The target is endoribonuclease YoeB from Oribacterium sinus.

Target sequence: MYELKFTKQASKDYKKALQSNLKDIFEKILDELEQNPYQPPTEKLLGYPIPTFSKRVNIKHRIVYNVDNENNVVKILSMWSHYETI

Starting nanobody, numbered sequentially along the chain: QVQLQESGGGLVQAGGSLRLSCAASGNISSLVSSGWYRQAPGKEREFVASILLAGRTDYADSVKGRFTISRDNAKNTVYLQMNSLKPEDTAVYYCAVSKSRRFTSVAQADYWGQGTQVTVSS

Predicted starting complex, target first:
Amino acid sequence: MYELKFTKQASKDYKKALQSNLKDIFEKILDELEQNPYQPPTEKLLGYPIPTFSKRVNIKHRIVYNVDNENNVVKILSMWSHYETI
Amino acid sequence: QVQLQESGGGLVQAGGSLRLSCAASGNISSLVSSGWYRQAPGKEREFVASILLAGRTDYADSVKGRFTISRDNAKNTVYLQMNSLKPEDTAVYYCAVSKSRRFTSVAQADYWGQGTQVTVSS
Repeated sequence: MYELKFTKQASKDYKKALQSNLKDIFEKILDELEQNPYQPPTEKLLGYPIPTFSKRVNIKHRIVYNVDNENNVVKILSMWSHYETI
Repeated sequence: QVQLQESGGGLVQAGGSLRLSCAASGNISSLVSSGWYRQAPGKEREFVASILLAGRTDYADSVKGRFTISRDNAKNTVYLQMNSLKPEDTAVYYCAVSKSRRFTSVAQADYWGQGTQVTVSS
């Protein structure tokens, strides 16, 4: 089981997600990430110094995270991001 | 940084109740879980209860059914209602907060309060 840790940006995003009609979908995906951050569907993002992935929530939103297998930690980098929103 | 201020500790007779409060201030936007730990003299700091940003709670077996954790997001305050207190509950109680979605170990907490003493007399 992986520990999920949140960056400052991801924590702001999480608060938005919890106040939205997508709360249950986000919580389900976070539960899945705790079990297996590599489970498809997920897209590996190139150019990062550690393994980094994007998991789609819906047509608008995605969860971006990296995986530290040595410590069994998933760091959530963003989860409400559109390029128009920070 | 993050400042945590515990309050509500004190001396109470066995069977009594106390309510602890933990008010968070400072740069708290990155925090997603909160909890309470306790440390009795000569023992390691142990998990008591946690509450996630989404509202899910977890409790140590020794306090289940007697303690209730709750949160007021508008006030950035976490509460621990302690009922049916026993002398074994005597400890310094520490509020903790974390960037981890869940935490049940000391290593997962990112910030700690100063602690508040709870003493339960028989």

Every structure and change in binding described here is a prediction, and none comes from a measurement.

## Design 1: positions 53 and 101

With p.Leu53Ile and p.Arg101Met, the nanobody is predicted to bind far more weakly, so the starting sequence remains the current lead. In that lead, CDR2 residue Leu53 rests against target Tyr14, Lys15 and Leu18. Arg101 in CDR3 pairs its backbone with target Leu4, lies against Leu4, Phe6 and Leu30, and forms salt bridges to Glu27, Asp31 and Glu34. The variant cannot be placed reliably. Methionine probably fails to replace this mix of packing and polar bonding, although neither swap is tested alone.

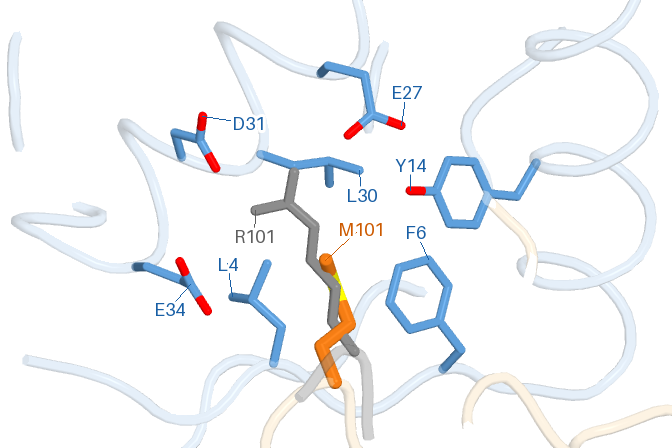
The p.Arg101Met swap (old side chain gray, new orange), with target residues including Phe6, Glu27 and Asp31 in blue. Dashes in these pictures mark polar contacts in a single prediction; the description keeps to bonds found in a majority of the models.

## Design 2: positions 31 and 99

The predicted effect of p.Leu31Phe and p.Lys99Val is positive, and both enter the current lead. Binder Val99 keeps the backbone hydrogen bond to target Phe6, while Phe31 makes no lasting contact where leucine grazed target Ser11. Nearby, binder Ser29 gains a backbone hydrogen bond to target Lys15. Removing a positive charge near target Lys5 may help, but the contacts offer no clear explanation.

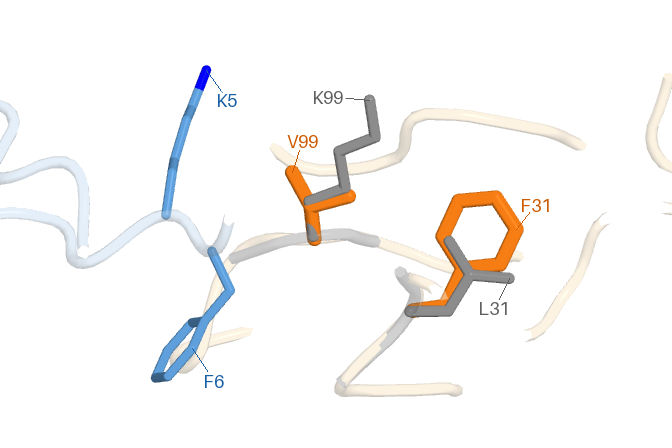
Swaps p.Lys99Val and p.Leu31Phe, with target Lys5 and Phe6.

## Design 3: positions 29, 53 and 100

Combining p.Ser29Thr, p.Leu53Arg and p.Ser100Arg decreases predicted affinity sharply. In the current lead, Ser29 and Leu53 engage the target helix around Lys15, and Ser100 hydrogen-bonds to target Glu3. No credible complex emerges for the variant, so it is only an inference that Arg53 sits badly beside the target's positive Lys15 and nonpolar Leu18.

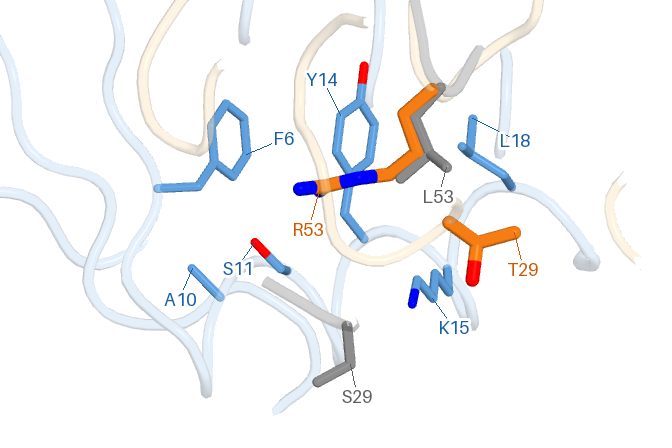
Swaps p.Leu53Arg and p.Ser29Thr laid onto the earlier pose, near target Tyr14, Lys15 and Leu18.

## Design 4: positions 29, 53 and 54

A design carrying p.Ser29Asn, p.Leu53Arg and p.Ala54Thr is predicted to bind much worse. Binder Leu53 and Ala54 both touch target Leu18 in the current lead, and the variant has no dependable placement. Arg53 is shared with design 3, which makes it a suspect without proving it responsible.

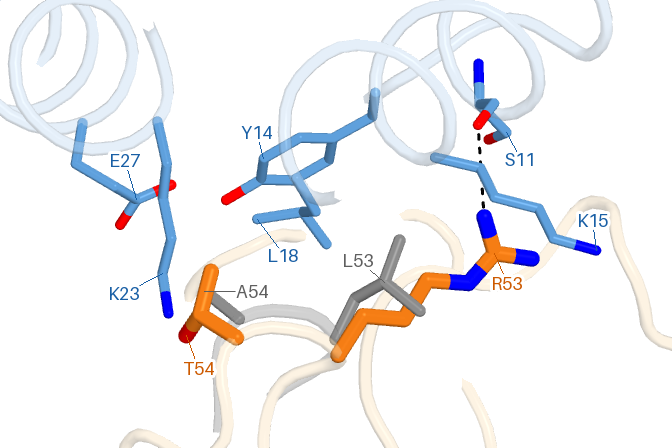
Swaps p.Ala54Thr and p.Leu53Arg, with target Tyr14, Leu18 and Glu27.

## Design 5: positions 100 and 108

Two CDR3 swaps, p.Ser100Gln and p.Gln108Tyr, have a strongly negative predicted effect. Binder Gln100 touches target Glu3 and Lys5 but lacks serine's hydrogen bond to Glu3, and Tyr108 gives up glutamine's contact with the same glutamate. A looser hold on this end of the target strand is a plausible cause.

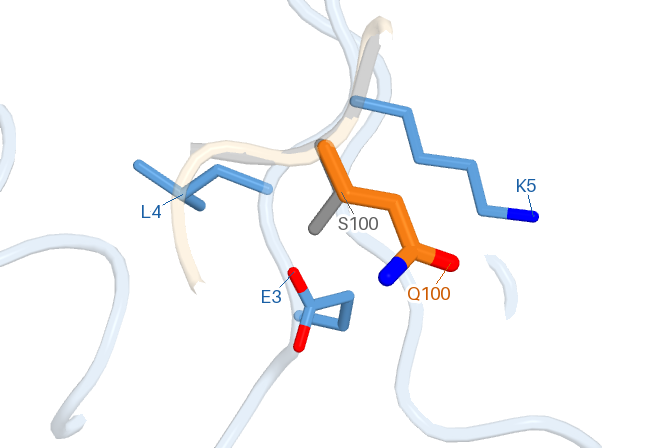
The p.Ser100Gln swap beside target Glu3, Leu4 and Lys5.

## Design 6: positions 54, 99 and 108

After p.Ala54Phe, p.Val99Tyr and p.Gln108Tyr, predicted affinity decreases greatly. Binder Phe54 extends from target Leu18 to Lys23 and Glu27. Tyr99 keeps its backbone bond and also reaches target Lys8 and Ser11, while Tyr108 still meets target Glu3. Binder Arg102 trades packing against target Glu34 for contact with Glu3. These changes do not readily explain the loss, but they show that touching more residues need not improve a prediction.

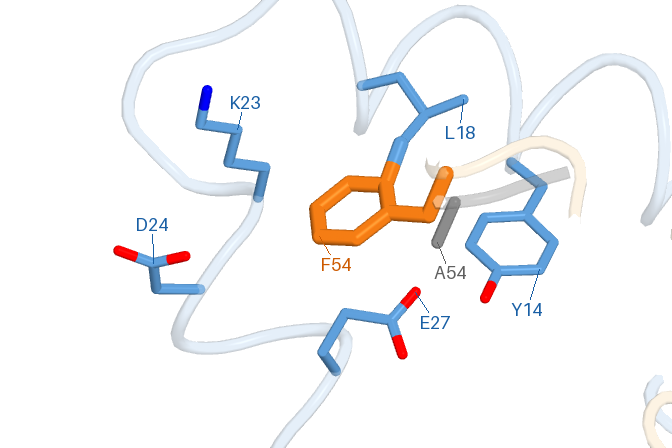
The p.Ala54Phe swap among target Leu18, Lys23 and Glu27.

## Design 7: positions 32 and 101

Pairing p.Val32Tyr with p.Arg101Lys gives a nanobody predicted to bind far more weakly. Its position on the target is unresolved. Binder Val32 nestles against target Phe6, Ser11 and Tyr14, where tyrosine may be too large. Lys101 keeps the charge but lacks arginine's flat end group, which can bond in several directions. Either swap could be the cause.

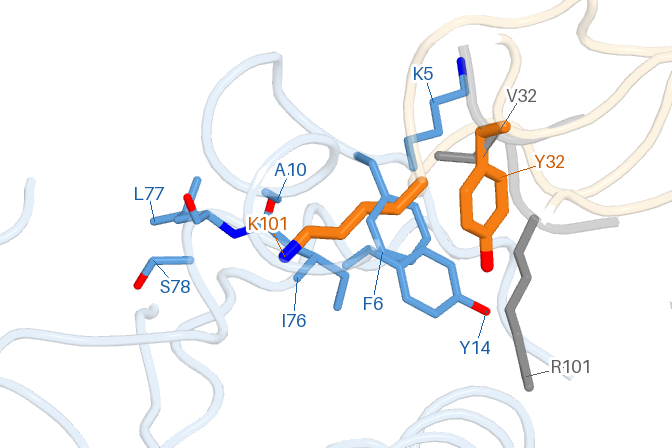
Swaps p.Arg101Lys and p.Val32Tyr laid onto the earlier pose, with target Lys5, Phe6 and Tyr14.

## Design 8: positions 58 and 103

With p.Asp58Tyr and p.Phe103Leu, predicted affinity increases, and this becomes the current lead. Neither position holds a stable target contact before or after. Binder Arg101 gains a hydrogen bond to the backbone of target Glu27, while Gln108 loses touch with target Glu3. The benefit may be indirect, perhaps through loop shape.

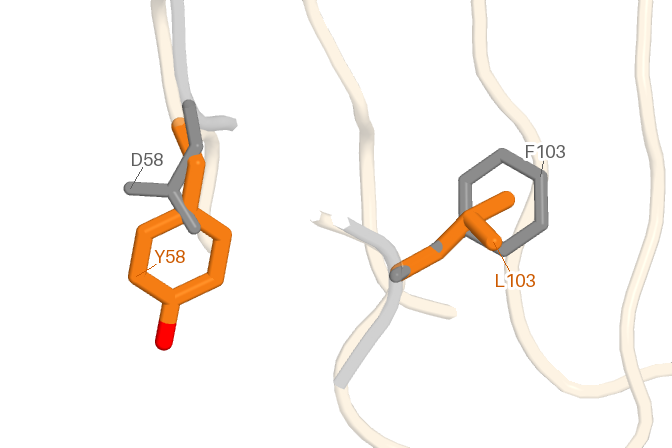
Swaps p.Asp58Tyr and p.Phe103Leu, with no target residue close enough to draw.

## Design 9: positions 30 and 101

Introducing p.Ser30Glu and p.Arg101Trp leaves predicted affinity about the same, and neither is kept. Binder Glu30 retains the backbone bond to target Ser11 and adds contact with Lys8. Trp101 loses arginine's salt bridges but preserves backbone pairing with target Leu4, covers Phe6, Leu30, Asp31 and Glu34, and hydrogen-bonds to Tyr14. A broad ring with a polar group can apparently stand in for the charge.

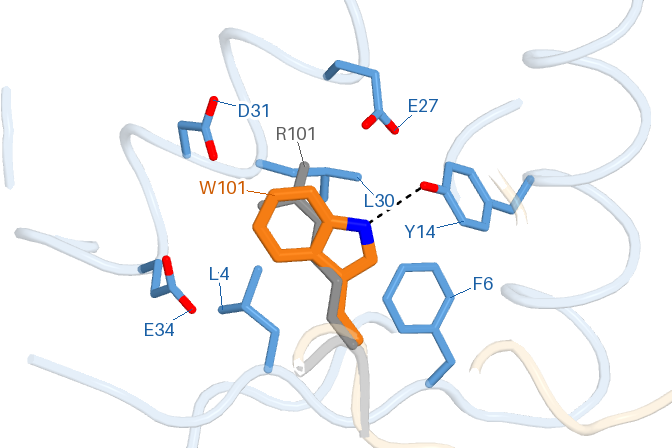
The p.Arg101Trp swap among target Leu4, Phe6, Tyr14 and Leu30.

## Design 10: positions 32, 52 and 101

The design with p.Val32Ile, p.Leu52Arg and p.Arg101Tyr is predicted to bind more tightly and takes over as the current lead. Binder Ile32 meets the same target residues as valine. Where Leu52 had no lasting contact, Arg52 lies against target Tyr14, hydrogen-bonds to it and forms a salt bridge with Glu27.

Binder Tyr101 keeps the backbone pairing and the packing with target Leu4, Phe6 and Leu30, and it hydrogen-bonds to Glu27 and Asp31. A ring tipped with a hydroxyl seems well suited to this partly nonpolar, partly acidic surface, though the credit belongs to the three swaps together.

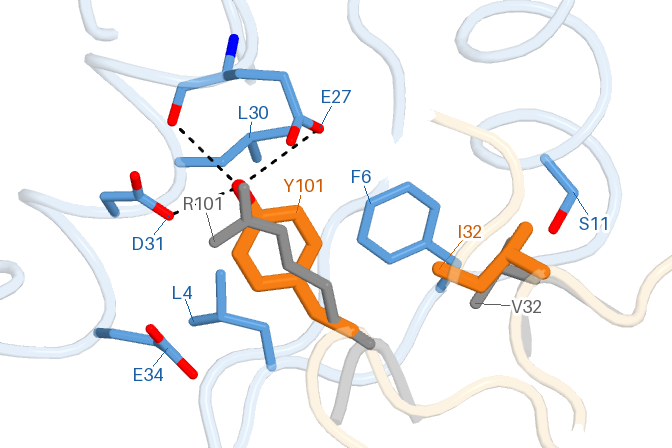
Swaps p.Arg101Tyr and p.Val32Ile, with target Phe6, Ser11, Glu27 and Asp31.

## Design 11: positions 52 and 101

For p.Arg52Leu plus p.Tyr101Glu, the predicted effect is strongly negative. No trustworthy bound arrangement is found. The swaps remove the binder's salt bridge to target Glu27 and would put a carboxylate beside target Glu27, Asp31 and Glu34, so charge repulsion is a likely contributor.

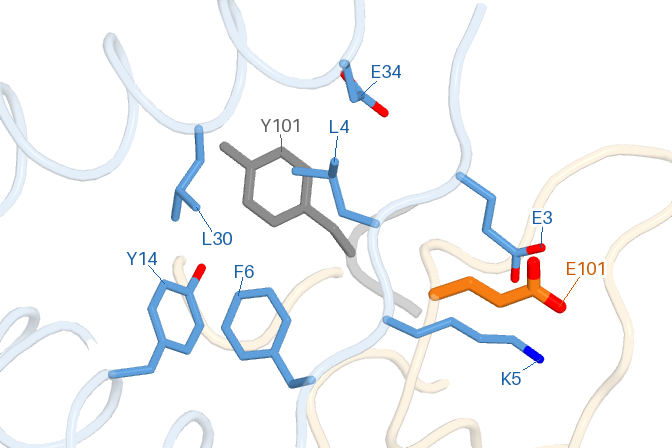
The p.Tyr101Glu swap laid onto the earlier pose, with target Leu4, Phe6, Leu30 and Glu34.

## Design 12: positions 27, 100 and 102

Carrying p.Asn27Arg, p.Ser100Gly and p.Arg102Leu, the nanobody is predicted to bind much worse. It also shifts on the target. Binder Gly100 pairs with the backbone of target Phe6 in place of serine's bond to Glu3, and Leu102 touches target Leu4 instead of bridging to Glu34. Binder Ser29 and Ser30 lose their original backbone bonds, while Arg27 finds no stable partner. The polar side chains flanking Tyr101 may help keep CDR3 in register.

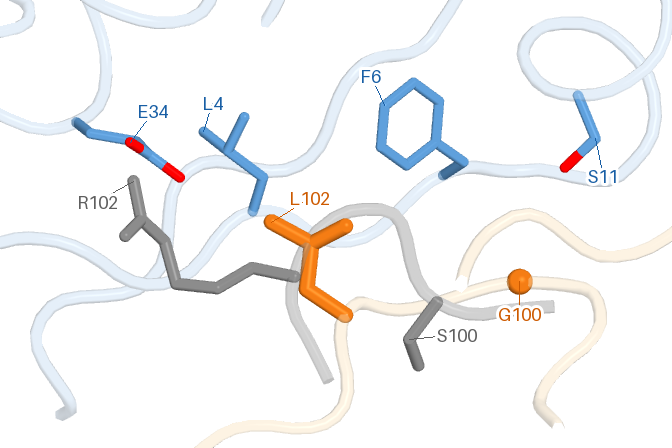
Swaps p.Ser100Gly and p.Arg102Leu, with the old binder laid onto the new pose near target Leu4, Phe6 and Glu34.

## Design 13: positions 29 and 53

The predicted effect of p.Ser29Leu and p.Leu53Ile is roughly neutral, so the current lead stands. Binder Leu29 keeps the backbone bond to target Lys15. Ile53 holds target Tyr14 and Lys15 and adds Leu18, while Ala54 loses contact with target Glu27. Tolerance of Ile53 here points toward Met101 as the problem in design 1, although the backgrounds differ.

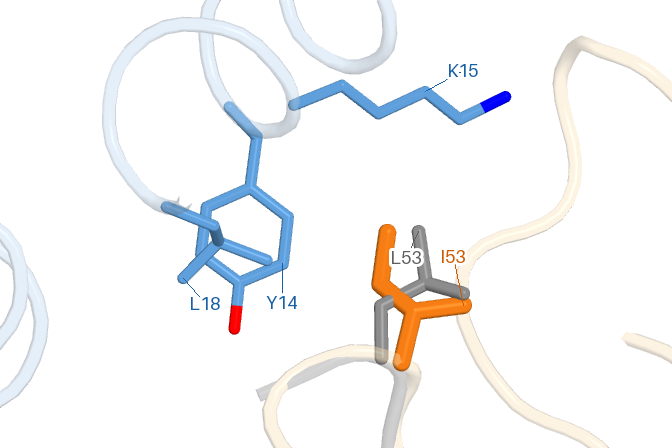
The p.Leu53Ile swap against target Tyr14, Lys15 and Leu18.

## Design 14: positions 32, 52 and 99

Together, p.Ile32Leu, p.Arg52Leu and p.Val99Leu decrease predicted affinity steeply. Binder Leu32 no longer reaches target Tyr14, and Leu52 forfeits the bonds to target Tyr14 and Glu27. Leu99 keeps its backbone bond but loses target Lys5. New contacts elsewhere, including binder Tyr101 with target Tyr14, apparently do not compensate.

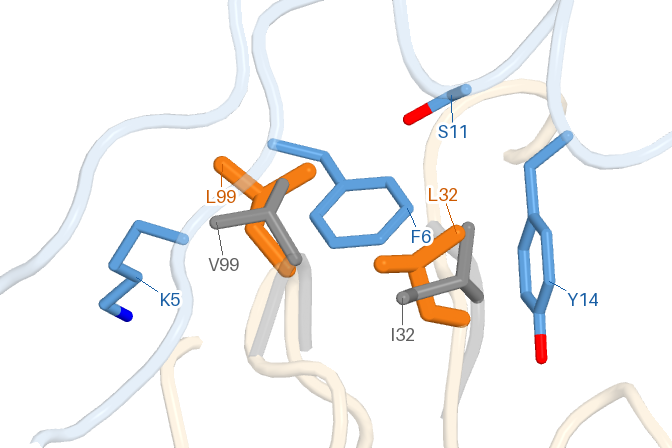
Swaps p.Ile32Leu and p.Val99Leu, with target Lys5, Phe6, Ser11 and Tyr14.

## Design 15: positions 27, 32 and 102

With p.Asn27Tyr, p.Ile32Thr and p.Arg102Lys, the design is predicted to bind far more weakly. Binder Lys102 preserves the salt bridge to target Glu34, and Tyr27 has no persistent contact. The smaller, polar Thr32 retains only target Phe6, and binder Arg52 also lets go of target Tyr14. As in design 14, a weaker grip on Tyr14 from these two positions may be the cost.

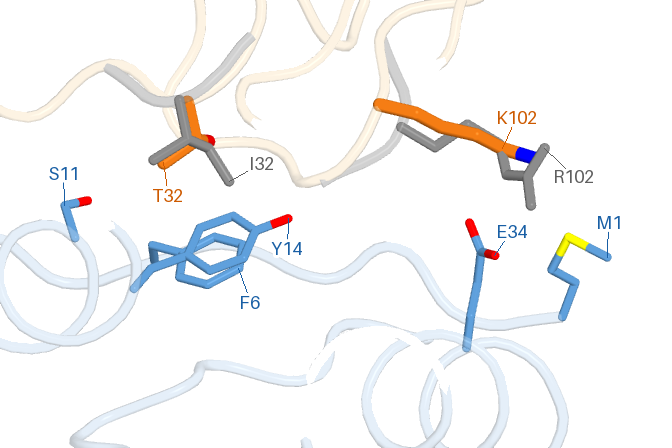
Swaps p.Ile32Thr and p.Arg102Lys, with target Phe6, Tyr14 and Glu34.

## Design 16: positions 100 and 101

The adjacent swaps p.Ser100His and p.Tyr101Lys have a large negative predicted effect. CDR3 slips by one residue, with His100 and Arg102 taking over the backbone bonds to target Phe6 and Leu4. Binder Lys101 abandons tyrosine's site for a salt bridge with target Glu3, and CDR1 loses its bonds to target Ser11 and Lys15. Positive charge alone seems insufficient to anchor position 101.

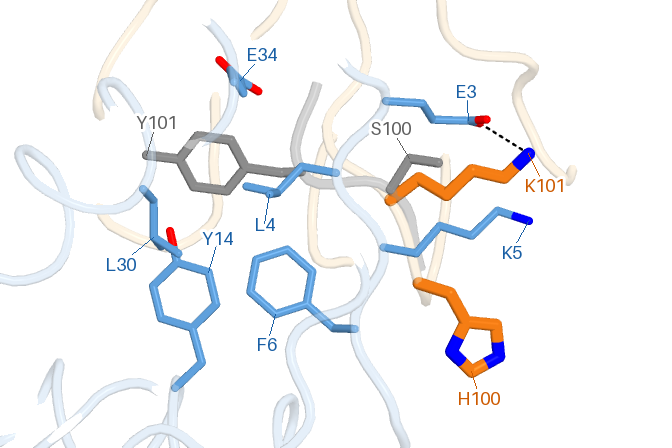
Swaps p.Tyr101Lys and p.Ser100His, with target Glu3, Leu4, Lys5 and Phe6.

## Design 17: positions 30, 52 and 54

A nanobody with p.Ser30Ala, p.Arg52Ile and p.Ala54Pro is predicted to bind worse. Binder Ala30 keeps the backbone bond to target Ser11, but Ile52 only brushes target Tyr14 and cannot bridge to Glu27. Pro54 gains target Tyr14 while losing the backbone bond to Lys23. Binder Tyr101 also loses its hydrogen bonds to target Glu27, so poorer pairing of that glutamate may explain the decline.

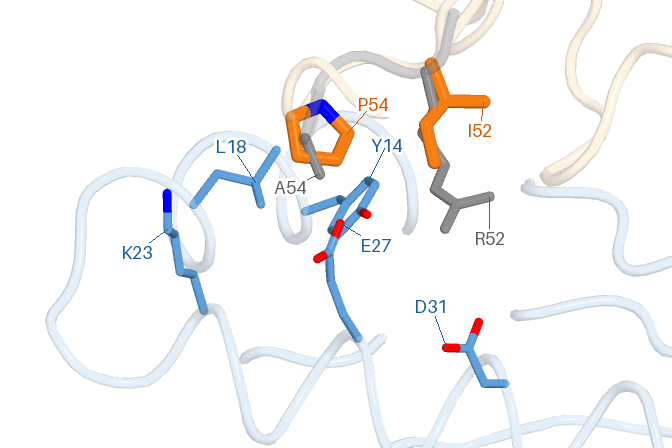
Swaps p.Ala54Pro and p.Arg52Ile, with target Tyr14, Lys23 and Glu27.

## Design 18: positions 29 and 30

After p.Ser29Phe and p.Ser30Leu, predicted affinity is essentially unchanged, and the swaps are not kept. Both new side chains touch target Lys8, and the backbone bonds to target Lys15 and Ser11 persist. These binder positions probably tolerate variety because their main chain does the bonding.

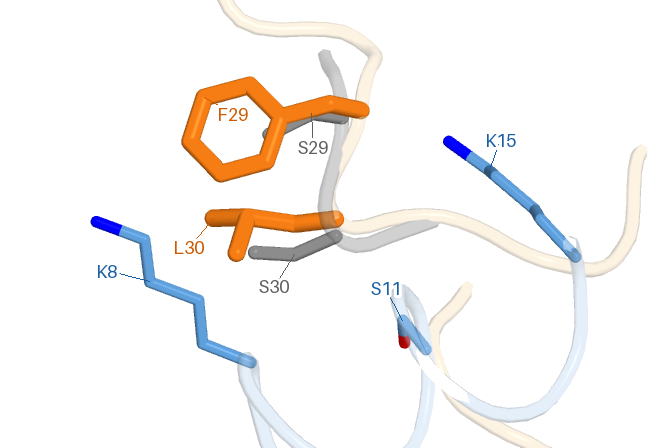
Swaps p.Ser29Phe and p.Ser30Leu, with target Lys8, Ser11 and Lys15.

## What the predictions favor

Design 10 is the best overall, with a confidently modelled interface, and is predicted to bind far better than the start. It carries p.Leu31Phe, p.Val32Ile, p.Leu52Arg, p.Asp58Tyr, p.Lys99Val, p.Arg101Tyr and p.Phe103Leu.

Final sequence: QVQLQESGGGLVQAGGSLRLSCAASGNISSFISSGWYRQAPGKEREFVASIRLAGRTYYADSVKGRFTISRDNAKNTVYLQMNSLKPEDTAVYYCAVSVSYRLTSVAQADYWGQGTQVTVSS

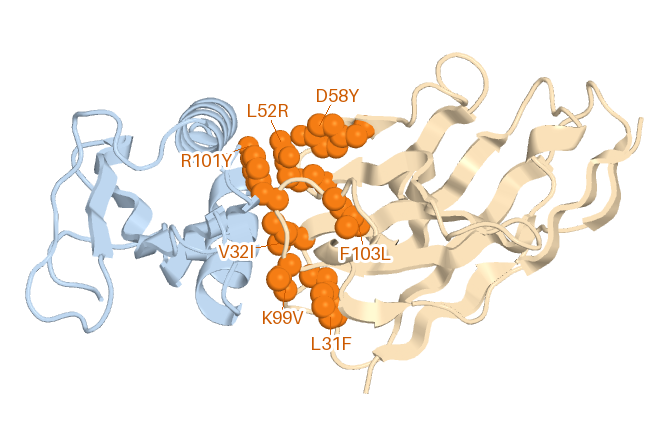
The whole final complex, with the target pale blue, the binder pale orange and side chains that differ from the start as orange spheres.

The predictions favor a CDR3 that pairs with the target strand in a fixed register, joining binder positions 99 and 101 to target Phe6 and Leu4. Position 101 suits a large side chain with a flat, hydrogen-bonding group: tyrosine in the best design, with arginine and tryptophan also workable. Around it, the favored binder has a compact valine at 99, serine at 100 for target Glu3, and a positive residue at 102 for target Glu34.

Against the target helices, the predictions favor isoleucine or valine at binder position 32, arginine at 52 to link target Tyr14 and Glu27, leucine or isoleucine at 53, and a small alanine at 54. Binder positions 29 and 30 bond through their backbones and accept varied side chains.

Designs fare worse in the predictions when they carry methionine, lysine or glutamate at 101, arginine at 53, a larger residue at 54 or tyrosine at 108, or when they give up Ser100 or Arg52. Each of these swaps comes with others, so the warnings apply most firmly to the combinations tried.